Student: An arginine on one of the target's helices meets both backbone and side chains of this nanobody's CDR3. What surrounds it? The target is an IclR-type helix-turn-helix domain protein from Bacillota.

Target: MKLTPAKLRYLLTIAALEKTGDGIRCIDIAVQLGVSRASACRMLSAFAGEGILSQEPDRTVRLTEAGRRMAQGYEDRFGQLYPFFHETLELSPYDARECAMALCASLSQGSMTALCESLDMKAGLPGC

Starting nanobody: EVQLVESGGGLVQAGGSLRLSCVASGITLSGRILAWYRQPPGNERDWVATIAGDSTNYADSVKGRFTVSRDNAKNTLYLQMNSLEPEDTATYYCWDILLDIWGQGTLVTVSS

In silico complex, binder last:
């Protein structure tokens, strides 16, 4: 499944908040992302419909196992791409983040794998 | 709620040292890509240092003088600042790059 950058921000924020051990509600996501409660609730409902979240009896949500794997996969992709943009291309941290987020959200798994393998071959070597 | 809180700022004479701390709550800092920024009075925020996994990177203006590190047991990011100069005067912020979350900042003033 492909995510937009906006959906990716939601997914990663949910994953971070889940690690607090507290239940997650729409308002928690809305406050963290600076979006309306209505927008957060729509996104959480969409994720639940896609099997990324499950609804709990107390009106909180949790990541499913599939949702956690997806979030971890995107965090890993970001961690591989960000240093290339920031360190190798010497982009500002903001520009590097924007580039890495866009690629994380947009690339297929196969294209992402090929890109990361190419970056590993050239990372840390002068004139790669 | 995910929060980053900086501390350790203060007044120091040129040539001196300070260690800034950034304590995280609501996330575990281990493995995260984090940065220090600073905002000199009346200016925009400037990048200082980044830590990603075990890799660190520094702005040219601070290389050799500043060291970024993390203590996973205390869930804290550090910035060790040595050989401070008046040009280092700024409010220092920590930033979780992926989540785009900033701390409130801690003021460092370096007097000559």
């Amino acid at each position: 499944m492909k995510l937009t950058p906006a959906k990716l921000r939601y997914l990663l924020t949910i994953a971070a908040l889940e690690k607090t051990g507290d239940g997650i509600r729409c308002i928690d996501i809305a406050v963290q992302l600076g979006v309306s409660r209505a927008s957060a609730c729509r996104m959480l409902s969409a994720f639940a419909g896609e099997g990324i979240l499950s609804q709990e009896p107390d009106r909180t949500v949790r990541l499913t196992e599939a949702g956690r794997r997806m979030a971890q996969g995107y965090e890993d992709r970001f961690g591989q791409l960000y240093p290339f943009f920031h360190e190798t291309l010497e982009l500002s941290p903001y520009d590097a983040r924007e580039c890495a987020m866009a690629l994380c959200a947009s690339l297929s798994q196969g294209s992402m794998t090929a890109l990361c393998e190419s970056l590993d071959m050239k990372a840390g070597l002068p004139g790669c | 709620e995910v929060q980053l809180v900086e501390s350790g700022g203060g007044l120091v004479q040129a040539g001196g040292s300070l260690r800034l701390s950034c304590v995280a709550s609501g996330i575990t800092l281990s493995g995260r890509i984090l940065a220090w920024y600073r905002q000199p009075p009346g200016n925009e925020r400037d990048w200082v240092a980044t830590i990603a996994g075990d890799s660190t990177n520094y702005a040219d203006s601070v290389k050799g003088r500043f060291t970024v590190s993390r203590d996973n047991a205390k869930n804290t990011l550090y910035l060790q600042m040595n050989s401070l100069e008046p040009e280092d005067t700024a409010t220092y912020y920590c930033w979780d790059i992926l989540l785009d979350i900033w701390g409130q900042g801690t003021l460092v003033t370096v007097s000559s």

Tutor: That is the target's R97, in a largely helical site that includes L12, F78, Y82, P93 and Y94, with E75 and E87 supplying negative charge. Numbering is sequential along each chain, with no antibody scheme. All structures and outcomes here are computed, and none is measured. Each step edits the binder and is compared with the template, the best design so far.

Student: The first step is N57→R in CDR2, where the asparagine rests against the target's E87. What happens?

Tutor: Predicted binding is improved, and this becomes the template. R57 forms a salt bridge with E87 and also reaches the target's P83. A long, positive side chain probably suits that acidic spot.

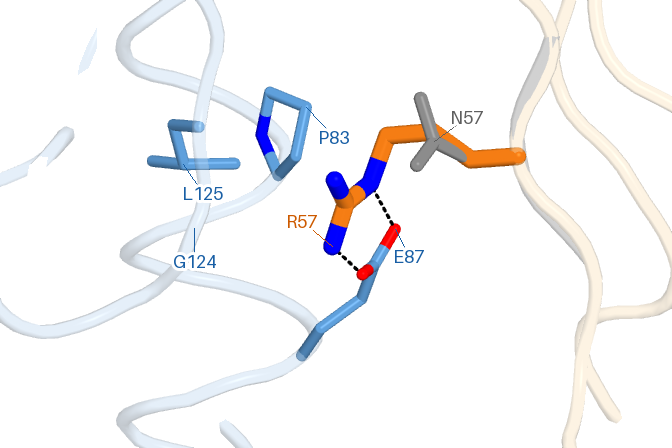
N57→R by the target's P83, E87, G124 and L125, with the old side chain gray, the new one orange and target residues blue. Throughout, dashed lines are the polar contacts of just the one model drawn; some don't hold up in repeat predictions, and the text doesn't count them.

Student: Next is I97→F in CDR3. The binder's isoleucine lies against the target's F78, Y82 and R97, and has a backbone hydrogen bond to that arginine.

Tutor: It ranks far worse, so I97 stays. The complex can no longer be modelled reliably. The ring may be too bulky for a space already lined with aromatics.

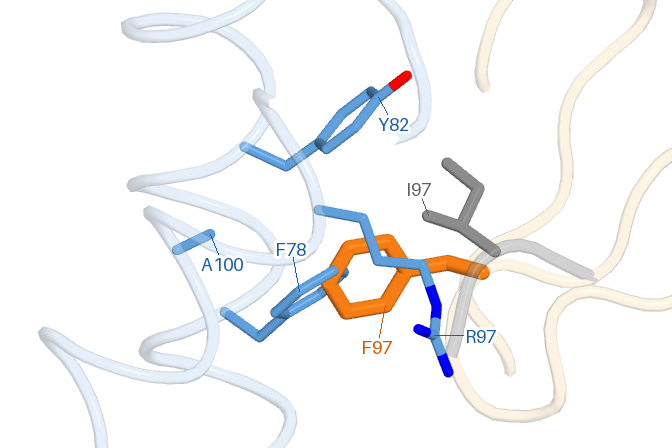
I97→F, overlaid on the template's pose, with the target's F78, Y82, R97 and A100.

Student: What about S30→R in CDR1, where the serine just grazes the target's K19?

Tutor: That scores below the template and is dropped. The arginine finds no lasting partner. Repulsion from K19 is possible, but the contacts don't settle it.

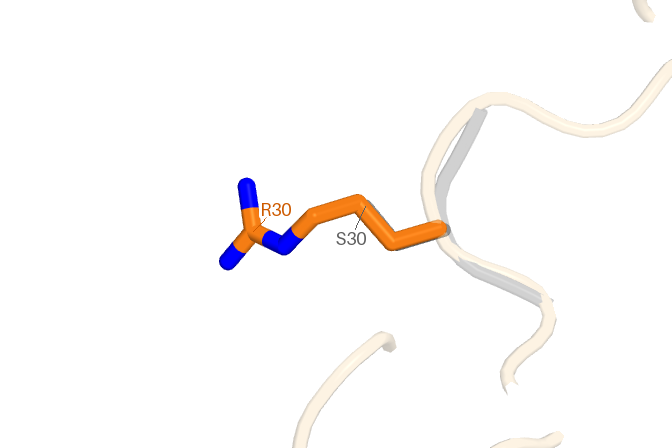
S30→R, with no target residue near enough to be drawn.

Student: And I101→S in CDR3? The isoleucine only brushes the target's Q32.

Tutor: It is expected to hurt a great deal, and I101 is kept. The binder's placement becomes uncertain, which so slight a contact doesn't explain. Perhaps the isoleucine supports the loop's own shape.

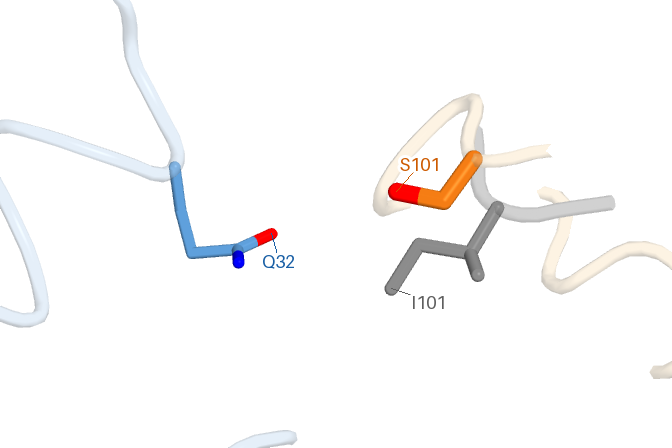
I101→S beside the target's Q32.

Student: R57→S changes the residue that touches the target's P83 and pairs with E87. How does serine compare?

Tutor: It ranks worse, so the arginine remains. Serine hydrogen-bonds to E87, but the salt bridge and the P83 contact are gone. A short, neutral partner seems to offer less.

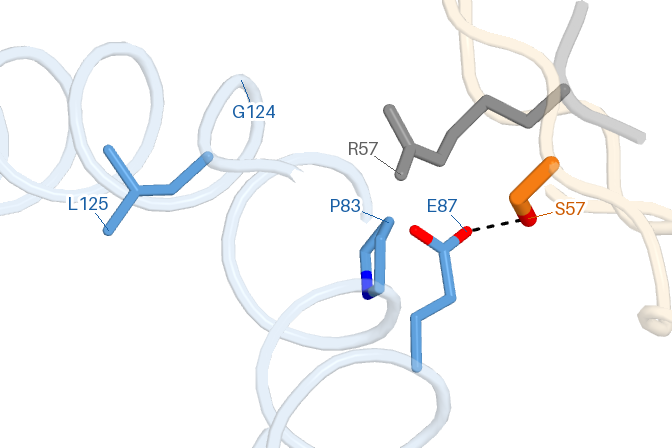
R57→S with the target's P83, E87, G124 and L125.

Student: Then I97→N, at the binder position nestled among the target's F78, Y82 and R97?

Tutor: Predicted binding is sharply reduced, and the template stands. No dependable binding mode emerges. Asparagine is close to isoleucine in size, so the likely trouble is a polar amide in greasy surroundings.

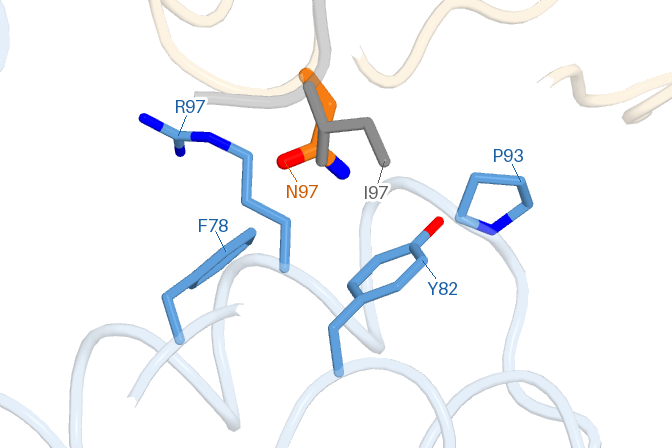
I97→N amid the target's F78, Y82, P93 and R97.

Student: Next door is L98→Y. This leucine contacts the target's L12, E75 and F78, with another backbone hydrogen bond to the target's R97.

Tutor: The edit is computed to be strongly unfavorable, so L98 stays. The variant has no trustworthy placement. Tyrosine's long, rigid ring may not fit where leucine tucks between L12 and F78.

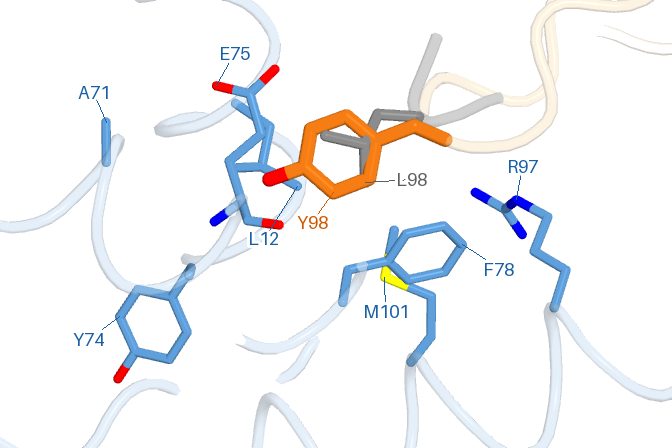
L98→Y with the target's L12, A71, Y74, E75, F78, R97 and M101.

Student: How does W95→I fare in CDR3? The tryptophan covers the target's P93, Y94 and R97.

Tutor: It scores far below the template and is set aside. Again the modelled complex is unreliable. Isoleucine is hydrophobic too, but presumably cannot replace a broad, flat ring lying over proline and tyrosine.

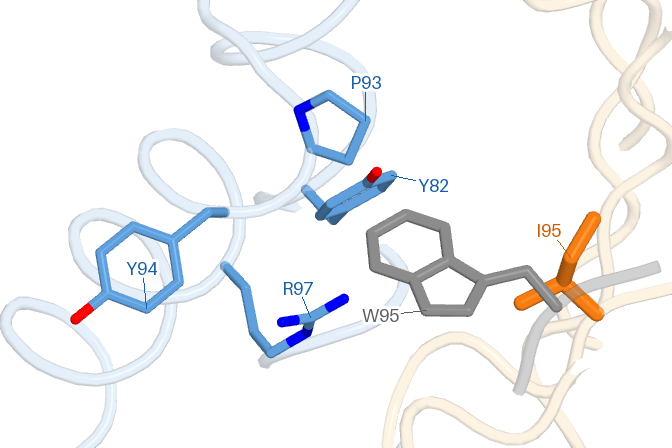
W95→I near the target's Y82, P93, Y94 and R97.

Student: R57→L puts a nonpolar side chain where the arginine meets the target's P83 and E87. What then?

Tutor: This is expected to hurt, and R57 is retained. Leucine leans on the target's H86 and E87 but cannot form a salt bridge. With asparagine, serine and leucine all ranking below arginine, charge and reach look like what matters.

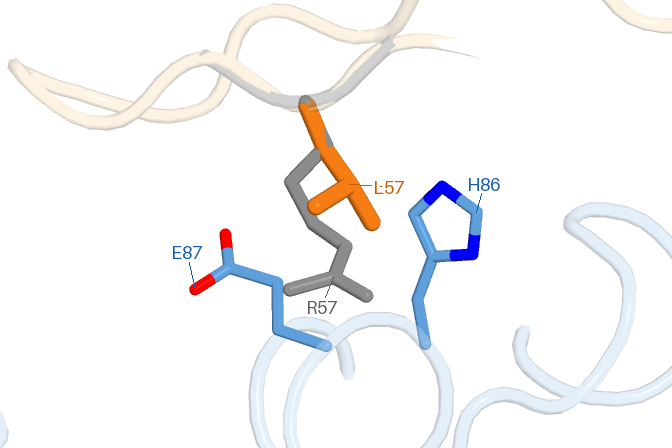
R57→L next to the target's H86 and E87.

Student: Now I33→T in CDR1, where the isoleucine sits against the target's F78 and G79.

Tutor: Predicted binding is greatly improved, and T33 enters the template. It keeps both contacts and hydrogen-bonds to the target's E75 through backbone and side chain. The binder's A52 now meets G79, while its L98 loses touch with E75. The smaller residue may let the binder settle closer to this helix.

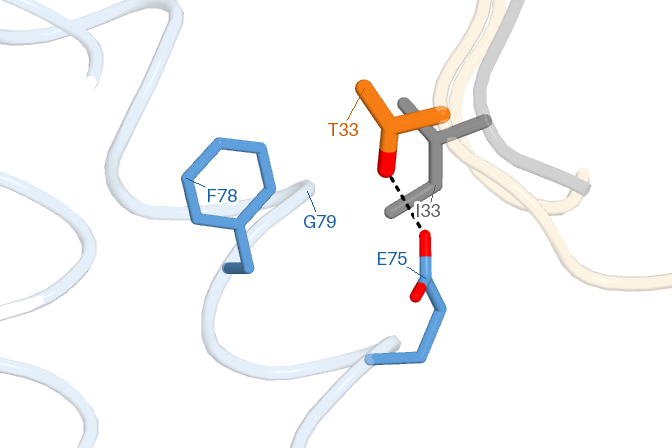
I33→T with the target's E75, F78 and G79.

Student: Beside it comes R32→H. The binder's arginine touches the target's A16 and forms a salt bridge with E75.

Tutor: It ranks better and is carried forward. H32 rests on E75 without the salt bridge, and the binder's L99 gains contact with the target's L12. T33 loses its hydrogen bonds to E75 and its contact with G79. The contacts don't readily explain the gain, though a more compact residue might seat the loops better.

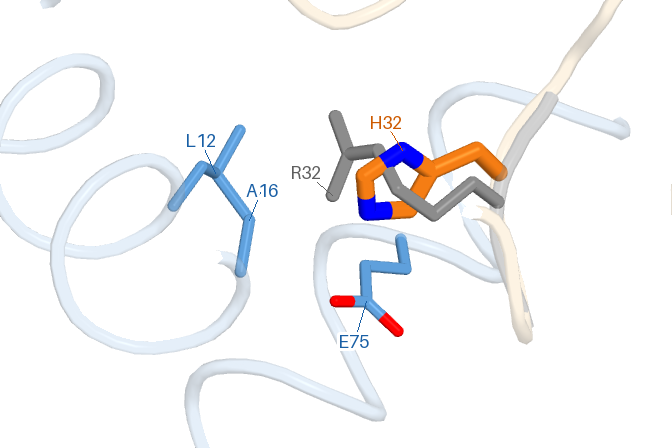
R32→H with the target's L12, A16 and E75.

Student: With H32 in place, what does T33→I do? The threonine now rests only on the target's F78.

Tutor: It is computed to be highly unfavorable, so T33 stays. The prediction no longer places the binder with any certainty. Since threonine is preferred even without its E75 hydrogen bonds, size may matter more than those bonds.

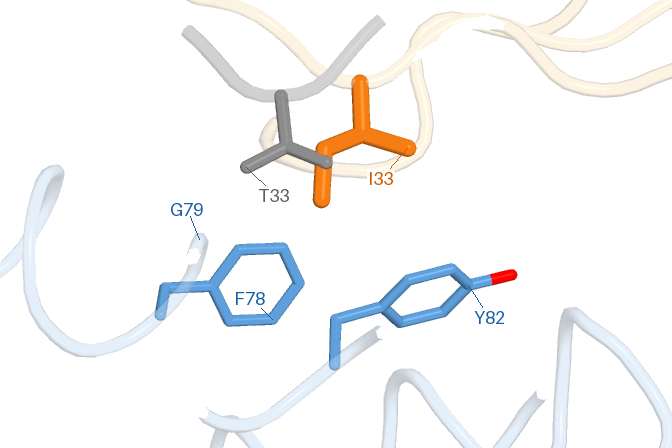
T33→I by the target's F78, G79 and Y82.

Student: And S30→D, where the serine lightly touches the target's K19 and E75?

Tutor: Predicted binding is essentially unchanged, and the template keeps serine. Aspartate makes the same faint contacts, with no salt bridge to K19. The position seems too peripheral to gain from a negative charge.

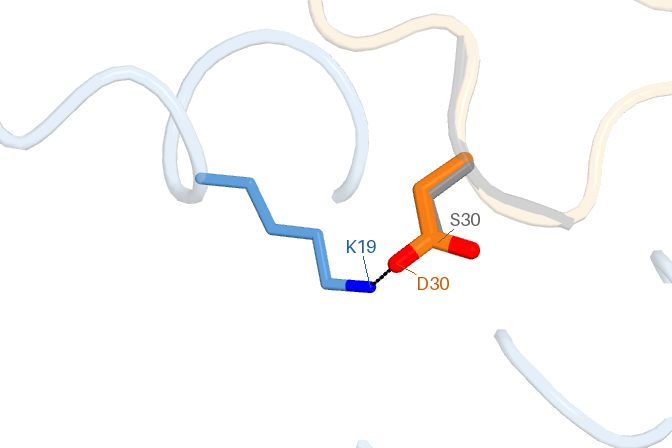
S30→D near the target's K19.

Student: What of I97→Y? The binder's isoleucine still contacts the target's F78, Y82 and R97, with its backbone hydrogen bond intact.

Tutor: That scores far below the template, which keeps I97. No convincing arrangement is found. Two aromatics and a polar residue have now ranked far worse, suggesting that the space calls for something both compact and nonpolar.

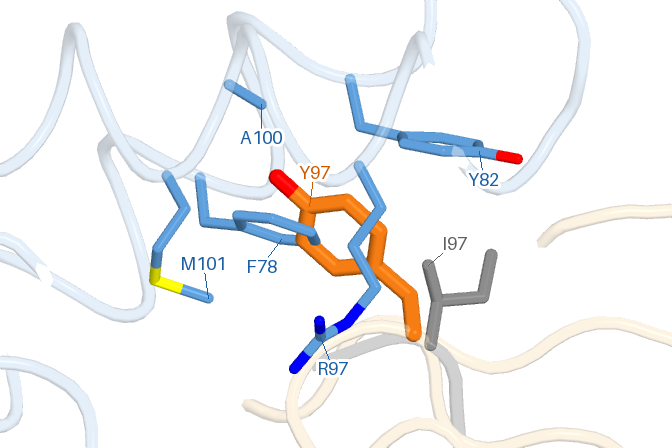
I97→Y, overlaid on the template's pose, with the target's F78, Y82, R97, A100 and M101.

Student: Further along CDR3 is L99→Q. The leucine lies against the target's L12.

Tutor: Predicted binding is reduced, so L99 remains. Glutamine only skims the target's L12, T13, A16, Q32 and R97. Elsewhere, the binder's T33 and R57 pick up the target's G79 and P126 respectively, but that apparently doesn't offset losing a hydrophobic contact.

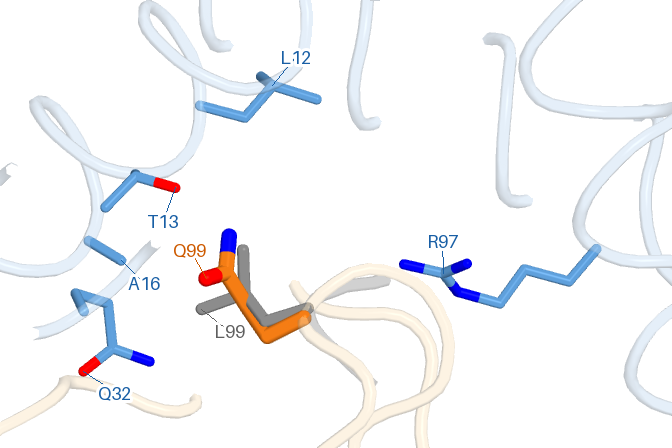
L99→Q among the target's L12, T13, A16, Q32 and R97.

Student: How about T33→N, replacing the threonine that touches the target's F78?

Tutor: It ranks much worse and is not kept. Asparagine makes only glancing contact with F78 and G79. The binder's A52 leaves G79, although its W95 gains the target's R97. Polarity alone seems insufficient, and threonine's small, branched shape probably fits where neither isoleucine nor asparagine does as well.

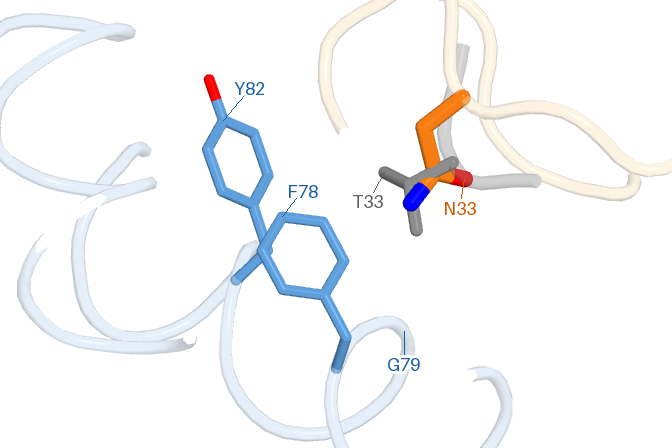
T33→N with the target's F78, G79 and Y82.

Student: Which design comes out best overall?

Tutor: The one carrying N57→R, I33→T and R32→H. It ranks far better than the start, and its interface is predicted with confidence.

Final nanobody: EVQLVESGGGLVQAGGSLRLSCVASGITLSGHTLAWYRQPPGNERDWVATIAGDSTRYADSVKGRFTVSRDNAKNTLYLQMNSLEPEDTATYYCWDILLDIWGQGTLVTVSS

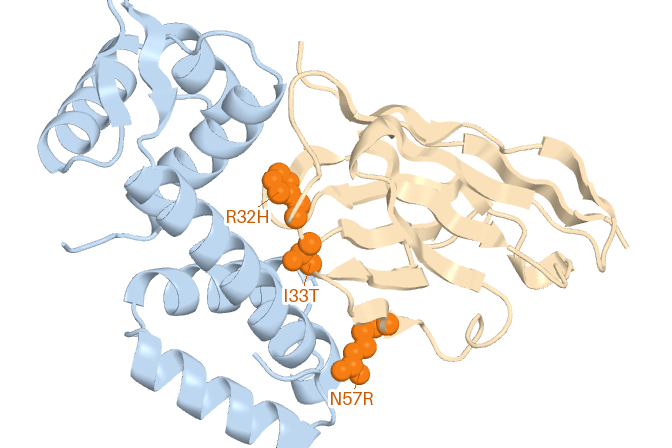
The final complex, with the target pale blue, the binder pale orange and the side chains that differ from the start as orange spheres.

Student: So what does this target want from a binder?

Tutor: The predictions favor a hydrophobic CDR3 of closely matched shape. The binder's W95 lays a broad ring over the target's P93 and Y94. Its I97, L98 and L99 present aliphatic side chains to the patch formed by L12, F78 and Y82, while the backbone at 97 and 98 hydrogen-bonds to the target's R97. The binder's I101 is also favored, despite little contact.

Around that core, the predictions prefer a small, branched threonine at binder position 33 against the target's F78, histidine over arginine at 32 beside E75, and a long, positive arginine at 57 to pair with E87.

They count against aromatics at binder positions 97 and 98, polar replacements at 97, 99 and 101, isoleucine at 95, isoleucine or asparagine at 33, and added positive charge at 30. A salt bridge needs judging in its own setting: the favored design gains one with the target's E87 and gives one up with E75.